Target, the beta chain of a bacterial branched-chain alpha-keto acid dehydrogenase E1 component: MPDEPYTIELGKADIKRIGDDLTIVSYGLGVHWALEVAETLSKEGAEIEVLDLCSLIPWDKQAVLSSIRKTNRAVILHEANLTGGIGAEIAAVIAEEGFTDLDAPVMRLASLDTPIPFNKQMEQHIYWPKDHLPEKVRRVLEF

Starting binder, a 78-residue minibinder: MEKFIRLLREALRSGKPKLEIRRIKKPIIEELREENEAEGVSEREAIRHVFEIREVYYRHYGISASPLYEMRRRLANR

Folding the sequences together gives this model.
Amino acid sequence: MPDEPYTIELGKADIKRIGDDLTIVSYGLGVHWALEVAETLSKEGAEIEVLDLCSLIPWDKQAVLSSIRKTNRAVILHEANLTGGIGAEIAAVIAEEGFTDLDAPVMRLASLDTPIPFNKQMEQHIYWPKDHLPEKVRRVLEF
Amino acid sequence: MEKFIRLLREALRSGKPKLEIRRIKKPIIEELREENEAEGVSEREAIRHVFEIREVYYRHYGISASPLYEMRRRLANR
Repeated sequence: MPDEPYTIELGKADIKRIGDDLTIVSYGLGVHWALEVAETLSKEGAEIEVLDLCSLIPWDKQAVLSSIRKTNRAVILHEANLTGGIGAEIAAVIAEEGFTDLDAPVMRLASLDTPIPFNKQMEQHIYWPKDHLPEKVRRVLEF
Repeated sequence: MEKFIRLLREALRSGKPKLEIRRIKKPIIEELREENEAEGVSEREAIRHVFEIREVYYRHYGISASPLYEMRRRLANR
């Protein structure tokens, strides 16, 4: 129960999906993509934890580190347009404070910008998280 | 250390999928950490023990081998 009525607790992450095999750390729209990746990989036997940071300033270091201690693998999924540096900060904290819990390198994944492309050639090069994220997460799972 | 390495090697030889091996490796590492703590092993030594277990796993699957290292090995055998 919060200490104050109608106060949102900043800096508290939310576990959107429980899993033991890998943690996807995300926020905003990335959480929806992470949940879709988790559902896809569950059909292949892997159970992905999805951790929604909810807040970036501050972000919940303890939730991230506790999740990694359990799953031993981390992927940071962020939107490329919003936080070019926050993924690096999260990865650095995991490397410094969670190093001995890691079974695999931390991978940072950014969703590509999703404006509707006008050019057919450009469409062939657009990378959507939905289409490619499971494969990249599988690579971390395979360590 | 020998018992933990043996347990992991037995799992690796079983032919189980890699995902199941990882799920077996995790409790092996947790038990090793508990034993290290109970025996008063230094932090440096405890870390070394955990990475020895990981190295057994990595070597079995060829993980971390550089593509250039693989290519040089094959060329050296010609």

The site on the target combined acidic loop residues (Asp20, Asp21, Asp103), a basic strand residue (Arg73), a helical stretch (Phe99 to Asp101) and the C-terminus (Leu141 to Phe143). The starting binder met it mainly with helices 2 and 3. All structures and effects on binding were computed, not measured. Each step changed the binder and was compared with the parent, the best design up to that point.

The first step was p.Lys25Val, and of the two designs the parent was predicted to bind better. In helix 2, Lys25 had formed a salt bridge with target Asp103 while lying near the like-charged Arg73. Valine made no steady contact, and binder residues 19, 22 and 26 lost some packing, though the latter two gained backbone hydrogen bonds. The salt bridge was probably worth more than the repulsion cost.

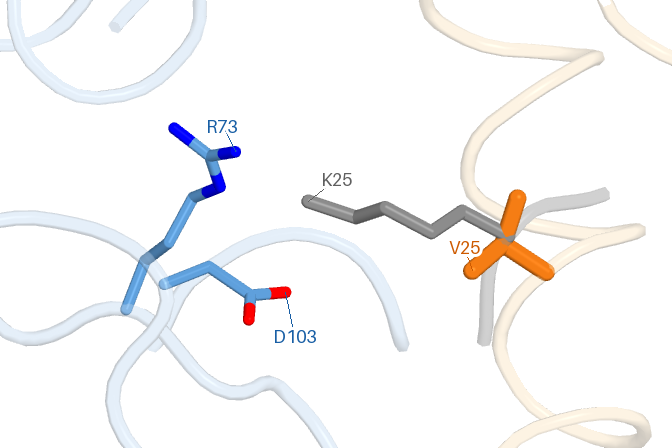
Binder change p.Lys25Val near target Arg73 and Asp103, with the old side chain gray, the new one orange and target residues blue. Only one of the repeated predictions is pictured each time, with dashes for its possible hydrogen bonds; some don't hold up in repeat predictions, and the text doesn't count them.

Carrying p.Phe51Met, the binder formed a predicted interaction that matched the parent's. Phe51 in helix 3 had packed against target Phe99, which methionine only grazed. That aromatic contact seemed dispensable, and the parent stayed.

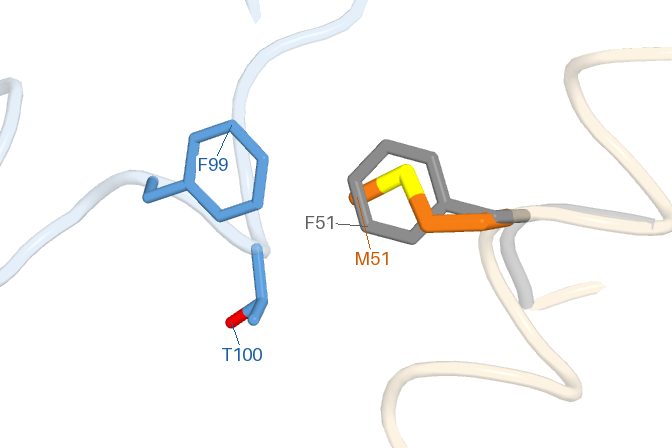
Binder change p.Phe51Met with target Phe99 and Thr100.

For p.Tyr58Leu, computed affinity was similar to the parent's. This helix 3 position gave up a hydrogen bond to the backbone of target Asp103 and instead packed against target Phe143. The polar loss and nonpolar gain may have cancelled, and tyrosine was kept.

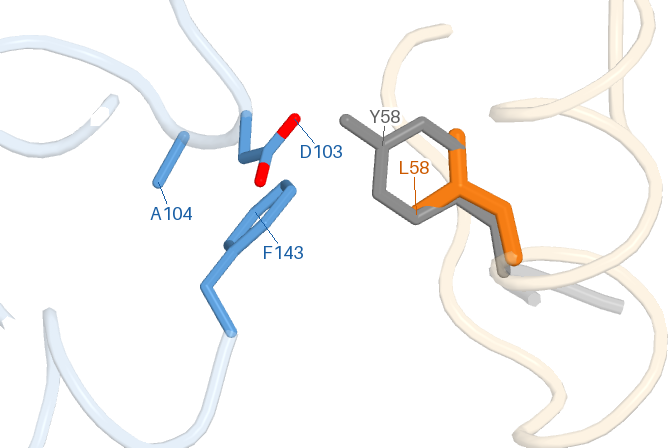
Binder change p.Tyr58Leu with target Asp103, Ala104 and Phe143.

Compared with the parent, p.Met71Asn produced tighter predicted binding. Neither side chain at this helix 4 position touched the target steadily, so the contacts did not explain the gain. The variant became the parent.

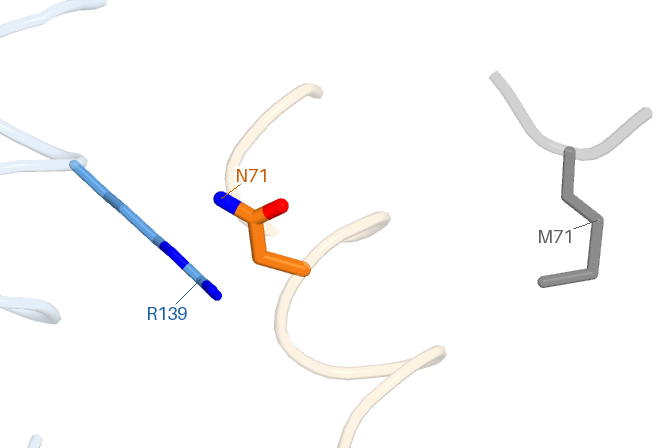
Binder change p.Met71Asn near target Arg139, with the old binder laid onto the new pose.

Between the parent and p.Glu37Lys, neither was predicted to be the better binder. This helix 2 position had no steady target contact with either charge, which probably made the reversal harmless. It was not carried forward.

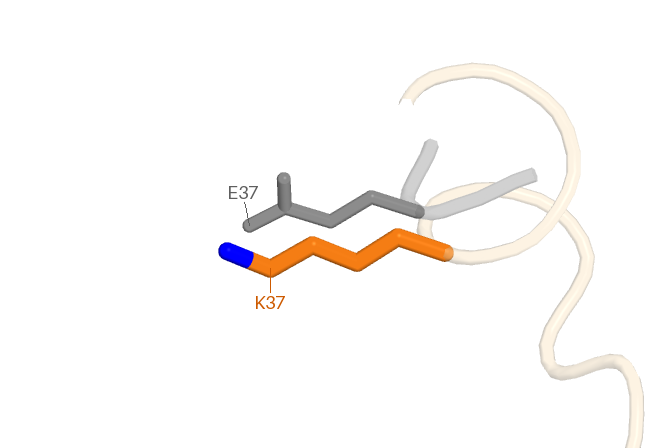
Binder change p.Glu37Lys, with no target residue close enough to draw.

With p.Leu19Val, p.Arg22Glu and p.Arg54Lys together, the modelled interaction was far weaker than the parent's. In helix 2, Leu19 had rested on target Asp21 and Ala46, and Arg22 had lain against target Arg73 and Leu141, hydrogen bonding to the latter's backbone. In helix 3, Arg54 had bonded to the backbone of target Thr100 and Leu102 and paired with Asp103. The variant could not be placed reliably on the target, and no one change could be blamed.

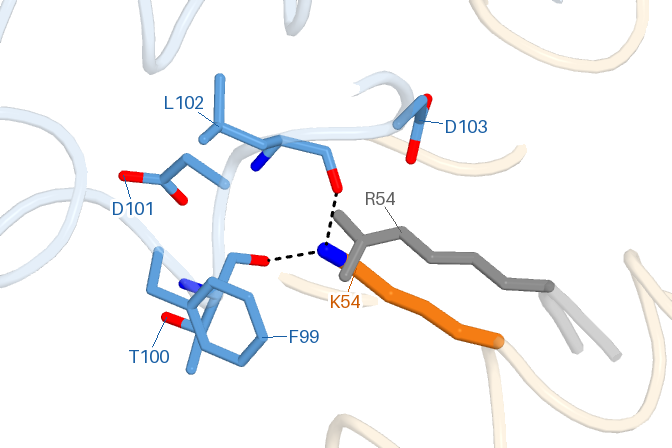
Binder change p.Arg54Lys with target residues Phe99 to Asp103.

The variant combining p.Arg23Asp, p.Arg54Val and p.Leu68Tyr had much lower predicted affinity. Arg23 in helix 2 had paired with target Asp21 and bonded to the backbone of target Gly45, while Leu68 in helix 4 had made no steady contact. Again no trustworthy pose emerged. Removing two arginines from acidic partners, and replacing one with a negative charge, was a plausible cause, though no change was isolated.

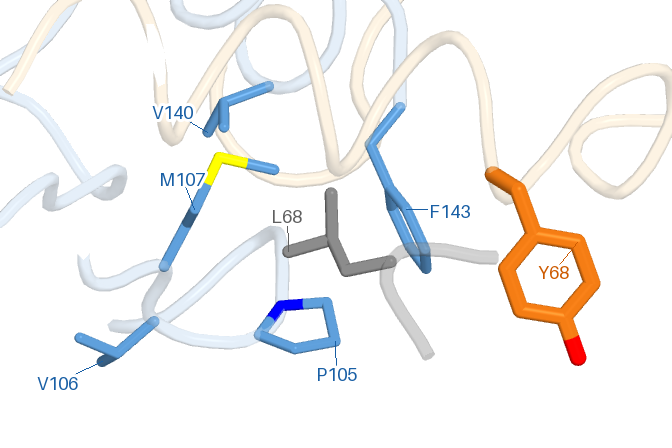
Binder change p.Leu68Tyr near target Pro105, Val106, Met107, Val140 and Phe143, with the variant laid onto the earlier design's pose.

Together, p.Arg22Val, p.Arg54Asn and p.Ser64Tyr gave looser predicted binding. Val22 only brushed target Arg73, Leu141 and Glu142, and Asn54 scarcely reached target Asp103. In the binder's loop, Tyr64 lost serine's faint contact with target Phe143. The pose shifted, and binder Lys18 and Lys26 each lost a backbone hydrogen bond. The shorter side chains at 22 and 54 may have been unable to hold the helices in place.

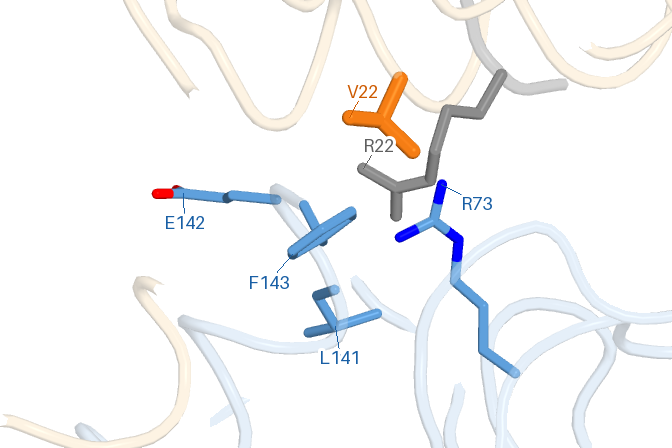
Binder change p.Arg22Val with target Arg73, Leu141, Glu142 and Phe143.

The next step, p.Leu75Glu, left neither variant nor parent ahead in predicted binding. Neither residue at this helix 4 position contacted the target steadily. Binder Lys18 gained a salt bridge with target Glu142, without evident benefit, and leucine stayed.

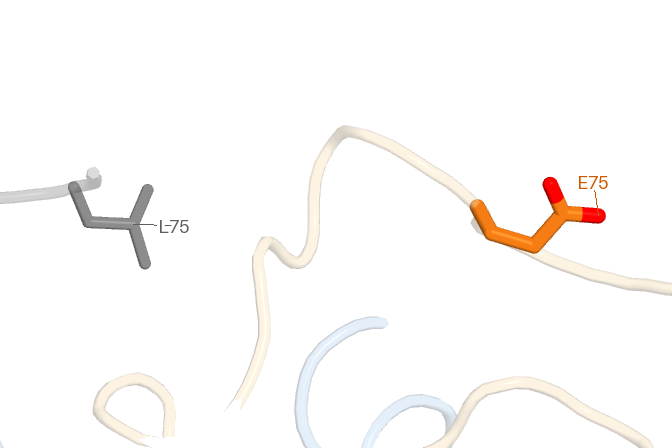
Binder change p.Leu75Glu, with the old binder laid onto the new pose and no target residue close enough to draw.

With p.Asn71Ser, the computed interaction was about as strong as the parent's. Serine, also small and polar, likewise made no steady target contact. Asparagine was retained.

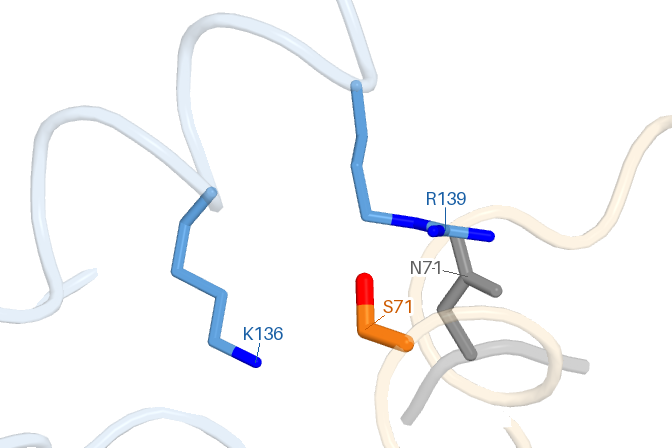
Binder change p.Asn71Ser near target Lys136 and Arg139.

For p.Arg22Trp, p.Arg54Lys and p.Asn71Gln combined, predicted affinity was lower. Trp22 left target Leu141, spread across Asp21, Thr71, Asn72 and Arg73, and hydrogen bonded to Asp103. Lys54 reproduced the arginine's contacts, and Gln71 had no steady ones. Binder Leu19 lost its packing on target Asp21, and binder Lys26 switched a backbone bond from target Arg69 to Asp20. The bulky indole may have disturbed its neighbours, but it was not tested alone.

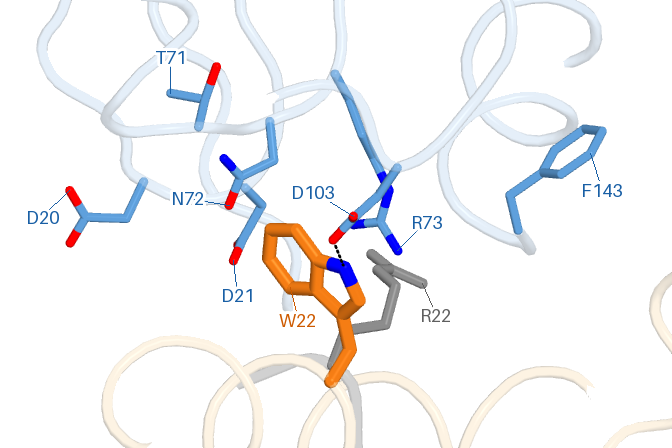
Binder change p.Arg22Trp with target Asp20, Asp21, Thr71, Asn72, Arg73, Asp103 and Phe143.

On its own, p.Asn71Gln produced predicted binding equivalent to the parent's. Position 71 still had no steady contact, although binder Arg22 gained a bond to the backbone of target Asp21. The parent stayed, and the preceding loss now pointed toward positions 22 and 54.

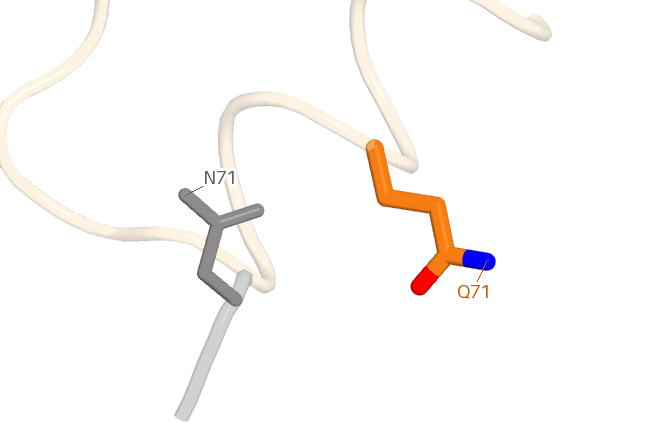
Binder change p.Asn71Gln, with the old binder laid onto the new pose and no target residue close enough to draw.

Of the parent and p.Arg22Asn, the variant was the better predicted binder. Arginine had held a positive charge beside target Arg73, whereas asparagine hydrogen bonded to that residue, at the cost of the contacts with target Leu141. Binder Lys26 also traded its bond to target Arg69 and packing on Lys70 for backbone bonds to Asp20 and Thr71. Turning repulsion into a polar partnership probably helped, something valine and tryptophan had not done. This became the parent.

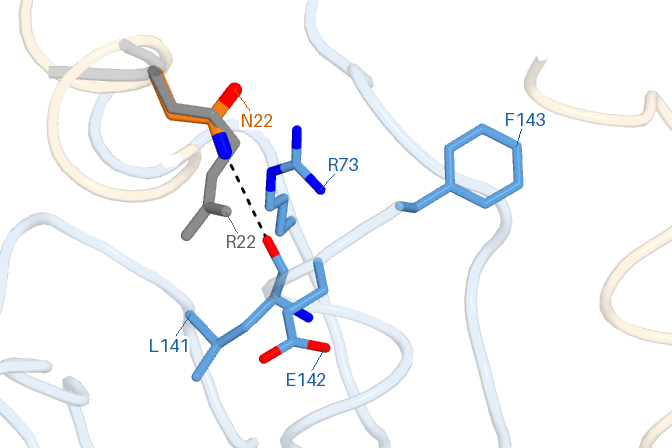
Binder change p.Arg22Asn with target Arg73, Leu141, Glu142 and Phe143.

Carrying p.Ala76Glu, the binder was expected to hold the target about as well as the parent did. This helix 4 position had no steady contact before or after, so the added charge apparently found no partner. Alanine was kept.

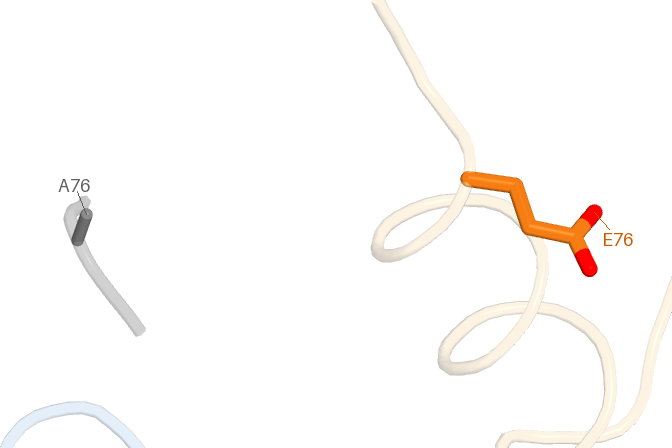
Binder change p.Ala76Glu, with the old binder laid onto the new pose and no target residue close enough to draw.

With p.Asn22Gln, p.Ile47Val and p.Pro67Phe together, computed affinity was higher. The longer Gln22 packed against target Arg73 instead of hydrogen bonding to it, and restored the bond to the Leu141 backbone while staying neutral. Val47 in helix 3 rested on target Thr100, as isoleucine had. In helix 4, where Pro67 had made no steady contact, phenylalanine covered target Asp103, Ala104, Pro105 and Phe143. That largely nonpolar patch plausibly suited an aromatic ring, but the credit could not be divided. All three changes were carried forward.

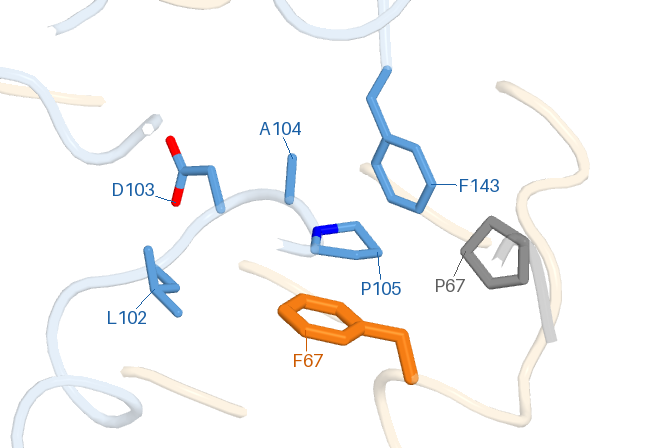
Binder change p.Pro67Phe with target residues Leu102 to Pro105 and Phe143, with the old binder laid onto the new pose.

Relative to that parent, p.Leu19Val produced much looser predicted binding. Leucine had packed on target Asp21 and Ala46, while the shorter valine only skimmed Asp21 and Gly45. A new hydrogen bond from binder Gln22 to target Arg73 did not compensate. Leucine's reach appeared important, and its loss may also have contributed in the earlier triple change containing Val19.

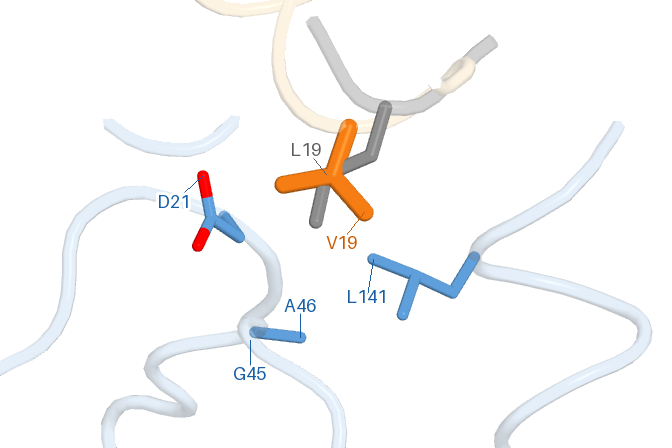
Binder change p.Leu19Val with target Asp21, Gly45, Ala46 and Leu141.

The best design overall carried p.Arg22Gln, p.Ile47Val, p.Pro67Phe and p.Met71Asn: MEKFIRLLREALRSGKPKLEIQRIKKPIIEELREENEAEGVSEREAVRHVFEIREVYYRHYGISASFLYENRRRLANR

It was predicted to bind far better than the starting design, with a confidently modelled interface. Binder Asn71, Arg74, Leu75 and Arg78 now also packed against target Phe99, so the earlier tolerance at 71 and 75 might no longer hold.

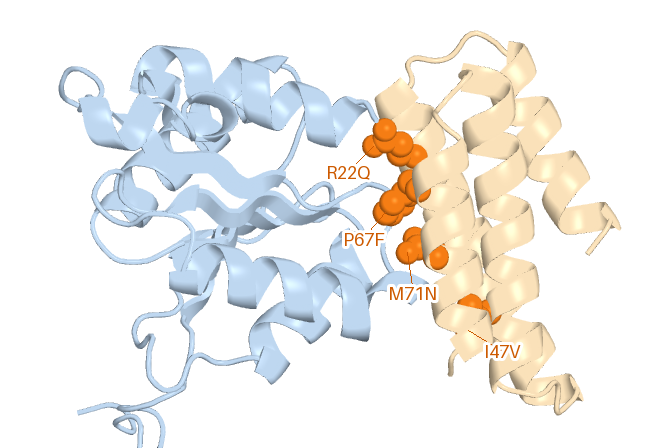
The final complex, with the target pale blue, the binder pale orange and side chains differing from the start as orange spheres.

Against this target, the predictions favored positive side chains facing the acidic loops and exposed backbone: binder Arg23 at target Asp21, Lys25 and Arg54 at Asp103, Arg33 at Asp101, and Lys26 along Lys70 to Asn72. Of these, only Lys25 was tested alone. Beside target Arg73, they favored a neutral amide at binder position 22. Nonpolar contact came from binder Leu19 on target Asp21 and Ala46, Phe51 and helix 4 around Phe99, and Tyr57, Tyr58, Ile63 and Phe67 around Phe143, with some latitude at 51 and 58. The predictions argued against shortening Leu19 or swapping Lys25 for valine and, less certainly because the changes came in groups, against acidic or nonpolar residues at 22, an acid at 23, or a short neutral residue at 54.